Designing a nanobody against a cupin domain

The site on this cupin type-2 domain-containing protein from Bacteroidota mixes aromatic rings, charged side chains and exposed backbone across strands and loops. A binder has to cover the nonpolar surface while giving polar groups partners to replace the water they lose. All structures and binding effects here are predicted by computer, and none has been measured.

Target sequence: MENKPLDNVFDAPGWDKIKEYYETLIEKPGFRIEKIMSSGHTSPAEGWYDQNENETVILLKGHAVIEFEKDRRVEMKTGDVLTIYAHELHKVVFTSVDPECVWVAVFWN

Starting nanobody: EVQLVESGGGLVQAGGSLRLSCAASGSISSVNEIGWYRQAPGKQRVVVASINSGGYIMYSNSVKGRFTISRDNAKNTVYLQMNSLKPEDTAVYYCWLFDSDDNDYWGQGTQVTVSS

Structure prediction before any mutation:
Amino acid sequence: MENKPLDNVFDAPGWDKIKEYYETLIEKPGFRIEKIMSSGHTSPAEGWYDQNENETVILLKGHAVIEFEKDRRVEMKTGDVLTIYAHELHKVVFTSVDPECVWVAVFWN
Amino acid sequence: EVQLVESGGGLVQAGGSLRLSCAASGSISSVNEIGWYRQAPGKQRVVVASINSGGYIMYSNSVKGRFTISRDNAKNTVYLQMNSLKPEDTAVYYCWLFDSDDNDYWGQGTQVTVSS
Repeated sequence: MENKPLDNVFDAPGWDKIKEYYETLIEKPGFRIEKIMSSGHTSPAEGWYDQNENETVILLKGHAVIEFEKDRRVEMKTGDVLTIYAHELHKVVFTSVDPECVWVAVFWN
Repeated sequence: EVQLVESGGGLVQAGGSLRLSCAASGSISSVNEIGWYRQAPGKQRVVVASINSGGYIMYSNSVKGRFTISRDNAKNTVYLQMNSLKPEDTAVYYCWLFDSDDNDYWGQGTQVTVSS
């Protein structure tokens, strides 16, 4: 029996948790899909993410809090899906440690 | 060991533009984070903009909407396009790189002076 190669988004052997883990799963013109793992990591207090792409992020494990302008906070639990449009300023203010956060992010135009 | 060399600083009037470049001696395609810090006289060195290994771009509040960070992995170079410059942007700008082994590298800095 021949098996197709499989990856598992929950596996991160060797991740030391000092920084978030990023892995590109696929990249094509106009979109990419990334696996992201966080464990207590947050954005710097003094800055904002500002991307040229739209981002649809799926939280597969853990829970997190994302902040937008004007102190608008969105709590994400396991299974939640959030779309952040291009140039929507945002930052991560909380990610759970136990369990760690596992995300899949789709960047699209 | 990675060496970083900044260029493009100078004197410019308020409202003007400058483009900074930072050439790295090694590959920047696999680093954890790369970007720009600045230090005004008598102040602490603070982040301006960065790109992390997931391709996420971050800007500090003070420069958002005015500055654009970009990189060219084939040339091992990171850029900072600075538009609508203000006197408070006057600082030494440092290129910064955080490699995959969690080591920090800093350039020597380039002076940017914005006159009224």

Residues are numbered sequentially along each chain, without an antibody numbering scheme. Each variant mutates the baseline, the best nanobody so far, which at first is the starting sequence.

1. What does G54H/Y59W do in CDR2? It is predicted to be strongly deleterious. In the baseline, the binder's Gly54 backbone hydrogen-bonds to target Arg32, while its Tyr59 pairs backbone to backbone with target Trp48 and packs against target Asp50. The variant has no reliable modelled pose. Either larger side chain might crowd the interface, but their effects cannot be separated.

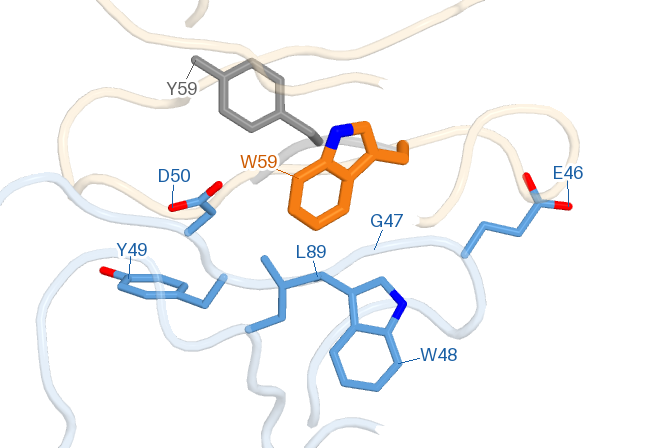
Y59W near target Trp48 and Asp50, with the old side chain gray, the new one orange and target residues blue, as in all close-ups. Here and below, any dashes link polar atoms that lie close in one sampled model; the text follows the consensus of the predictions, so the two can differ.

2. How does F98D, in CDR3, affect binding? Predicted binding is stronger, and this becomes the baseline. The binder's Phe98 merely rests against target Lys19, whereas Asp98 forms a salt bridge with it. Binder Asp102 also gains a bridge to that lysine and is no longer close to the like-charged target Asp16. The lysine's positive tip appears better served by a carboxylate than by a ring.

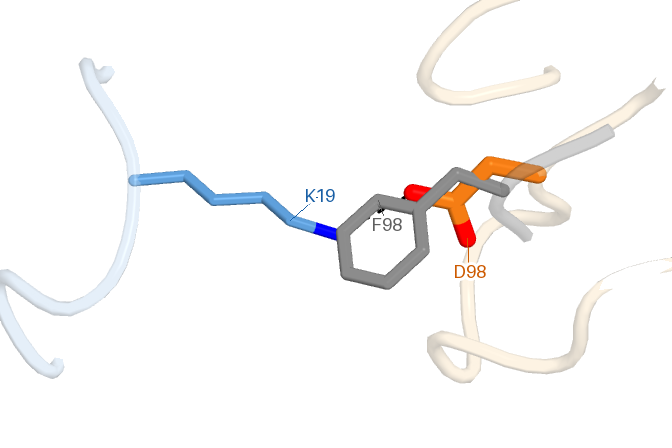
F98D beside target Lys19.

3. What follows from G54A/Y59F? Predicted binding is much weaker. The binder's Phe59 retains the tyrosine's contacts, and Ala54 keeps the backbone bond to target Arg32 while adding contact with target Tyr22 and Glu34. However, binder Tyr56 loses its packing against Tyr22. Even a methyl group at 54 may displace the loop, although the missing hydroxyl at 59 could also matter.

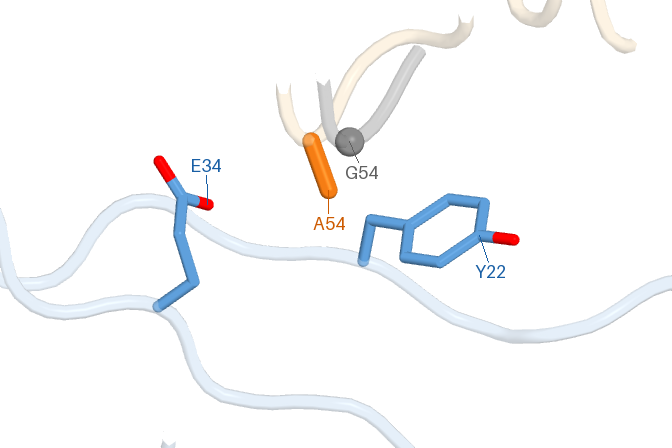
G54A with target Tyr22 and Glu34.

4. Does D102E, which lengthens a CDR3 acid by one carbon, change anything? It is predicted to be neutral, and the baseline stays. The binder's Asp102 bridges to target Lys19, while Glu102 lacks that bridge and lies near target Asp16. The exchange looks unfavorable, so its lack of effect suggests that this bridge contributes little.

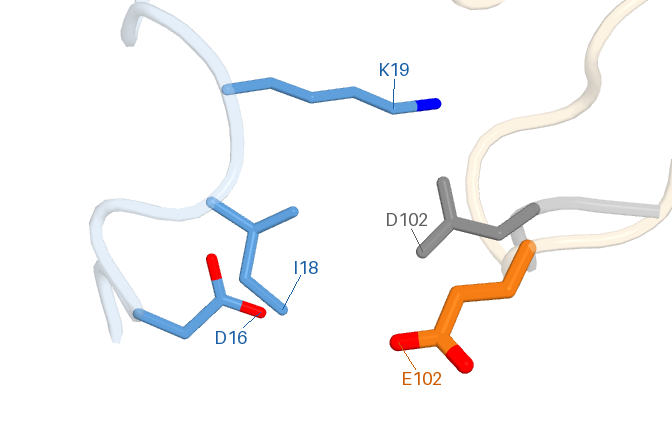
D102E with target Asp16, Ile18 and Lys19.

5. How does G54L/I57D fare? The pair is predicted to be highly deleterious, and no convincing pose emerges. In the baseline, the binder's Gly54 bonds to target Arg32, and its Ile57 backbone bonds to target Asp50 and Gln51. Leucine may be too bulky at 54, and an aspartate at 57 could be repelled by Asp50. Either might be responsible.

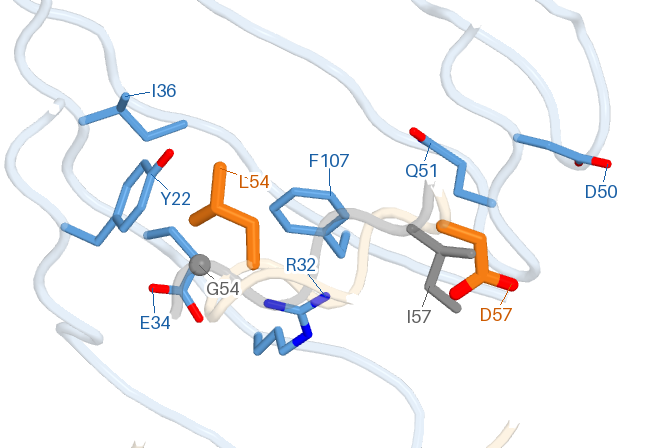
G54L/I57D with target residues including Tyr22, Arg32, Asp50 and Gln51.

6. What is the effect of D98W? Predicted binding weakens. The binder's Asp98 salt bridge to target Lys19 gives way to a tryptophan that only grazes the lysine. Binder Asp102 loses its bridge too, and new packing by binder Asn32 against Lys19 does not make up the difference. With both phenylalanine and tryptophan trailing aspartate, charge seems more useful here than aromatic surface.

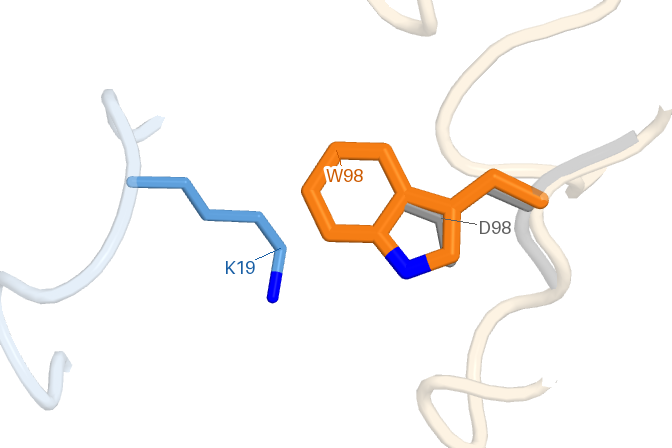
D98W next to target Lys19.

7. What happens with Y56M, in CDR2? Predicted binding is far weaker. The binder's Tyr56 lies against target Tyr22, Ile36, Tyr49, Glu55 and Phe107, and hydrogen-bonds to Glu55. With methionine, the complex cannot be modelled with confidence. A flexible, nonpolar chain probably replaces neither the ring's shape nor its hydroxyl in this largely hydrophobic pocket.

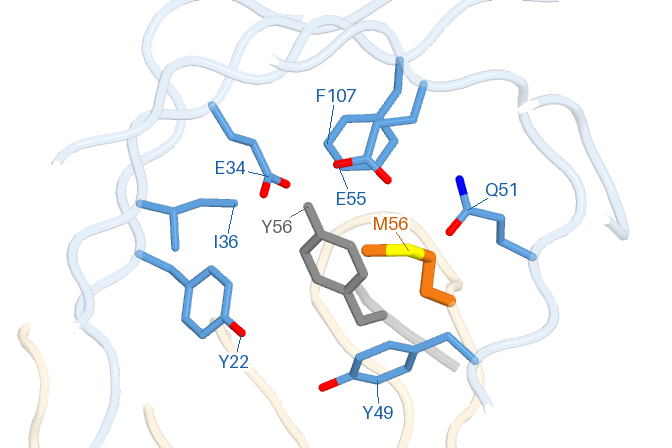
Y56M among target Tyr22, Ile36, Tyr49, Glu55 and Phe107.

8. How does the CDR2 pair N52W/M58F compare with the baseline? It is predicted to be severely deleterious. Before mutation, the binder's Asn52 hydrogen-bonds to and packs against target Tyr22, and its Met58 lies on target Gly47, Trp48 and Tyr49. Afterward there is no dependable pose. Tryptophan for a small polar residue is the more drastic change, but this variant alone cannot assign the loss.

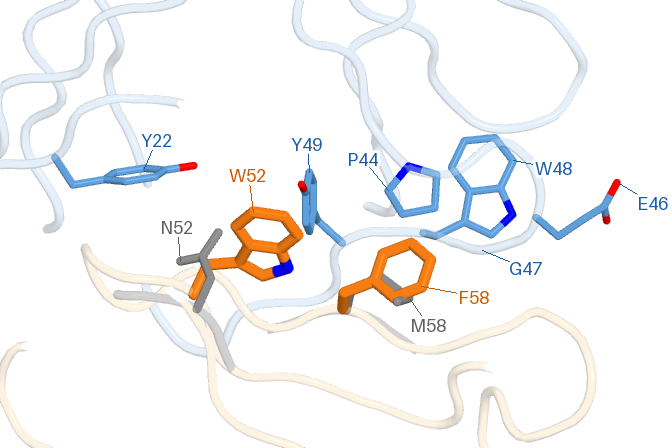
N52W/M58F with target Tyr22 and the stretch from Glu46 to Tyr49.

9. What does Y56D do? Predicted binding falls sharply, leaving the pose uncertain. Aspartate removes the ring with which the binder's Tyr56 fills its pocket. It would also put a negative charge near target Glu55, formerly a hydrogen-bond partner, so lost packing and repulsion plausibly combine.

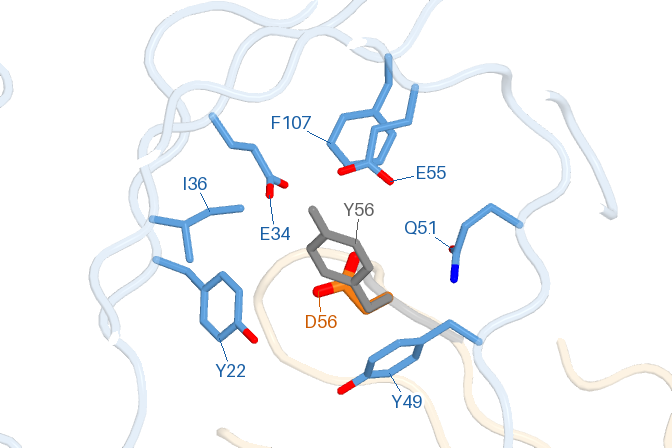
Y56D overlaid on the baseline's pose, with target Tyr22, Tyr49, Glu55 and Phe107.

10. What comes of N32D/M58F, spanning CDR1 and CDR2? The pair is predicted to be strongly beneficial and becomes the baseline. The binder's Asn32 hardly reaches target Lys19, but Asp32 forms a salt bridge with it. Binder Phe58 keeps methionine's packing on target Gly47, Trp48 and Tyr49 and extends it to Pro44, while framework Asn61 gains a hydrogen bond to target Glu46. Both charge pairing and a broader flat contact could contribute. Since Phe58 fits here, N52W is the likelier cause of the loss in variant 8.

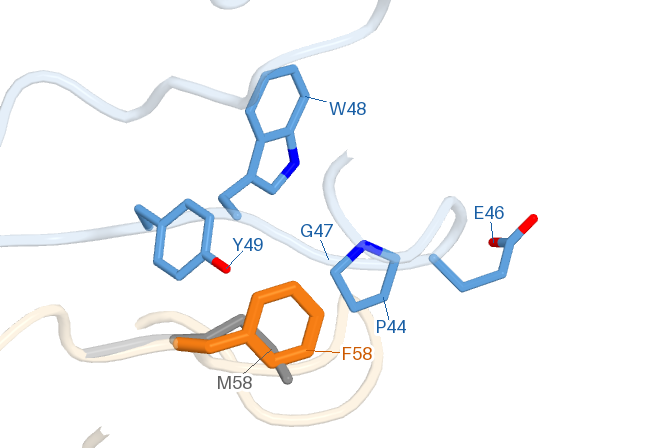
M58F with target Pro44, Gly47, Trp48 and Tyr49.

11. Where does D32E/G54T leave the design? Predicted binding is much weaker. The binder's Glu32 loses aspartate's bridge to target Lys19 and only brushes target Tyr22. Binder Thr54 keeps the bond to target Arg32 and presses on Tyr22 and Glu34, but binder Asn52 and Tyr56 stop packing against Tyr22, and Ile57 loses its bond to target Gln51. This echoes variant 3, suggesting that a side chain at 54 displaces its neighbors, though the lost bridge may share the blame.

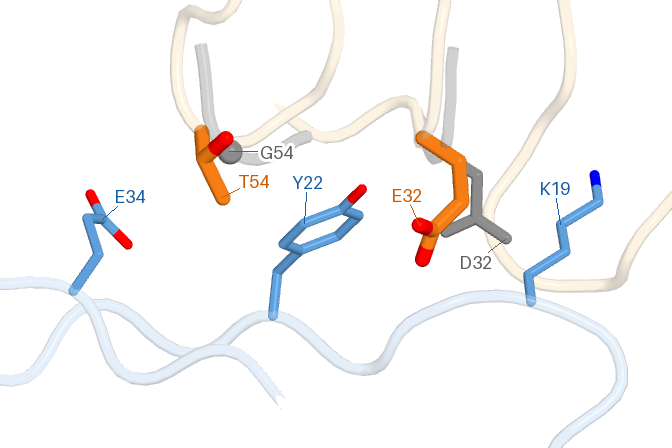
D32E/G54T with target Lys19, Tyr22 and Glu34.

12. What is the result of F58Y/Y59L? It is predicted to be deleterious. The binder's Tyr58 adds hydrogen bonds to target Glu46, including its backbone, but gives up phenylalanine's packing on target Trp48, and binder Asn61 loses a hydrogen bond to Glu46. Binder Leu59 preserves the contacts with target Trp48 and Asp50. The new hydroxyl may simply trade one interaction for another, or losing the ring at 59 may be costly.

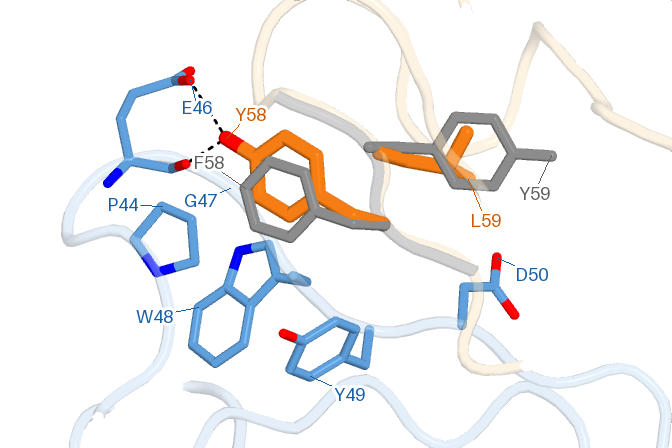
F58Y/Y59L with target Pro44, Glu46, Trp48 and Asp50.

13. How does D102E behave on the present baseline? Predicted binding is essentially unchanged, so the mutation is not kept. The binder's Glu102 exchanges aspartate's bridge to target Lys19 for packing on target Ile18, and both acids lie near target Asp16. Binder Asp32 and Asp98 already engage the lysine, which may make another partner dispensable.

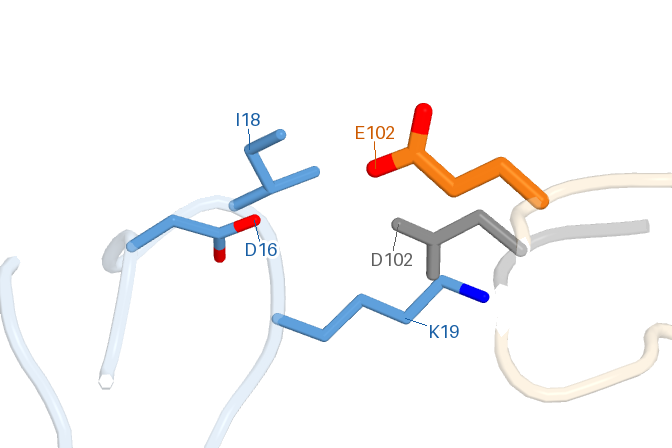
D102E alongside target Asp16, Ile18 and Lys19.

14. What does Y56K do at the interface? It is predicted to be strongly deleterious. The binder's Lys56 forms a salt bridge with target Glu55 and a hydrogen bond to target His90, but lacks tyrosine's packing on target Tyr22 and Ile36. Backbone bonds from binder Ile57 to target Gln51 and from binder Asn61 to target Glu46 also disappear. As methionine and aspartate already suggest, this pocket seems to need the ring, and a complementary charge is no substitute.

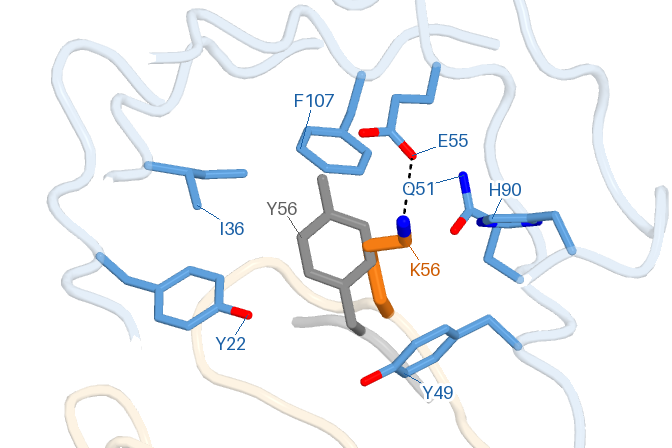
Y56K with target Tyr22, Ile36, Glu55 and His90.

15. And Y56K/D98N? Predicted binding is again far weaker than the baseline's. The binder's Lys56 reaches target Glu55 and His90 but packs only on Tyr49 and Phe107, and the same backbone bonds are lost. Binder Asn98 replaces the salt bridge to target Lys19 with a hydrogen bond, while binder Asp32, Asp99 and Asp102 gain contacts with that lysine. Y56K alone is enough for a large predicted loss, so the effect of D98N remains unclear.

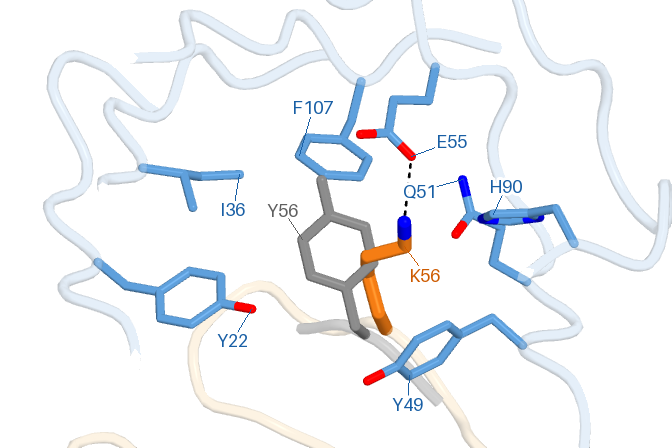
Y56K surrounded by target Tyr49, Glu55, His90 and Phe107.

16. What does I57M/D102E bring? The pair is predicted to be beneficial and becomes the baseline. The binder's Met57 makes the same backbone bonds to target Asp50 and Gln51 as isoleucine. Binder Glu102 leaves both target Lys19 and the like-charged Asp16, making only faint contact with Ile18. D102E alone is neutral in variant 13, which points to Met57 or the combination, but the contacts offer no clear explanation.

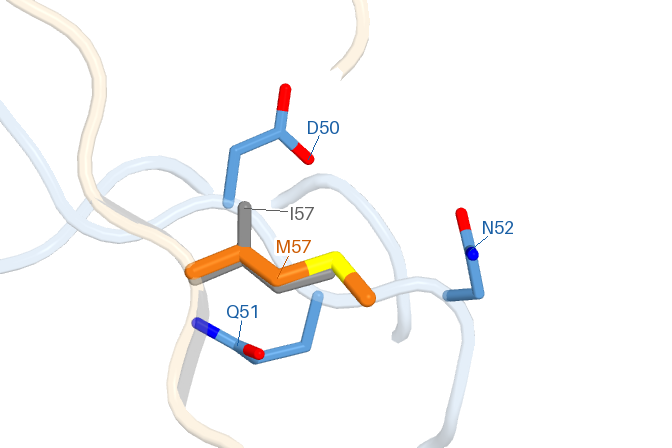
I57M with target Asp50, Gln51 and Asn52.

17. How does F58Y/Y59P perform? Predicted binding is much weaker, and the nanobody adopts a different pose. Of phenylalanine's contacts, the binder's Tyr58 retains only target Tyr49. Binder Pro59 has no stable target contact, whereas Tyr59 pairs with target Trp48 and packs on Asp50. Proline lacks an amide hydrogen and restricts the backbone, so it plausibly breaks this pairing, though F58Y is never tested alone.

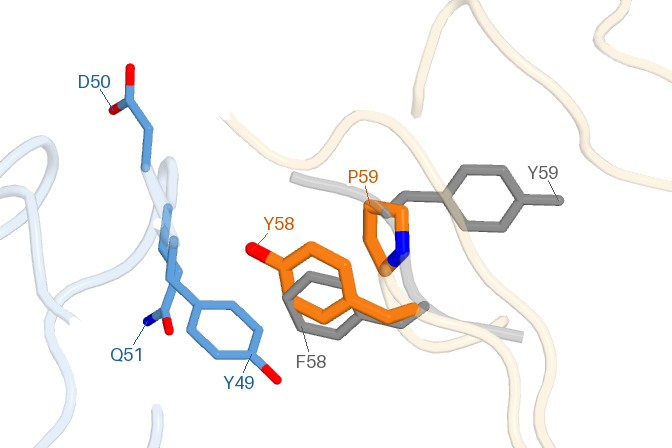
F58Y/Y59P with target Tyr49, Asp50 and Gln51, the baseline binder overlaid on the variant's pose.

The best design is variant 16, carrying N32D/I57M/M58F/F98D/D102E. Its interface is modelled with confidence, and its predicted binding is much stronger than that of the starting nanobody.

Final nanobody: EVQLVESGGGLVQAGGSLRLSCAASGSISSVDEIGWYRQAPGKQRVVVASINSGGYMFYSNSVKGRFTISRDNAKNTVYLQMNSLKPEDTAVYYCWLDDSDENDYWGQGTQVTVSS

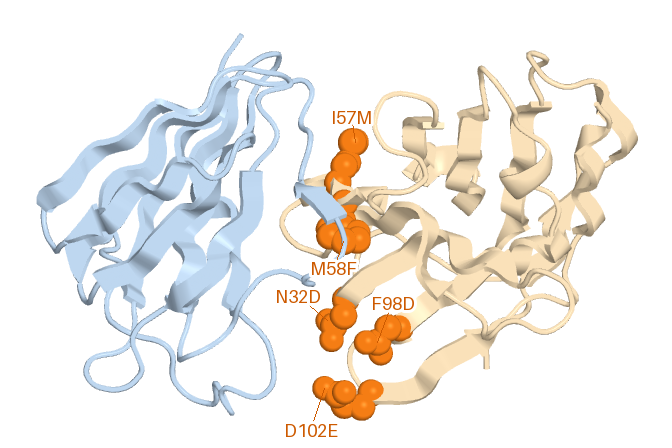
The whole final complex, with the target pale blue, the binder pale orange and side chains that differ from the start as orange spheres.

What does this target want from a binder? The predictions favor tyrosine at binder position 56, packed among target Tyr22, Ile36, Tyr49 and Phe107 with a hydrogen bond to Glu55. Next to it, they favor an intact run of backbone bonds from binder Met57, Tyr59 and Asn61 to target Asp50, Trp48 and Glu46. The best design also lays a nonpolar ring, Phe58, over target Pro44 and Gly47 to Tyr49, and its framework Lys64 pairs with target Glu69. Around target Lys19, the predictions favor short acids, with aspartate at binder position 98 tested alone and at 32 only in combination. Either acid serves at 102.

The predictions argue against replacing binder Tyr56 with a flexible or charged chain and against aromatic residues at 98. They also favor leaving binder Asn52 small and polar, keeping Gly54 free of a side chain and avoiding proline at 59, although that evidence comes only from paired mutations. A new hydrogen bond or salt bridge is not expected to help when it costs the packing and backbone pairing that seat CDR2.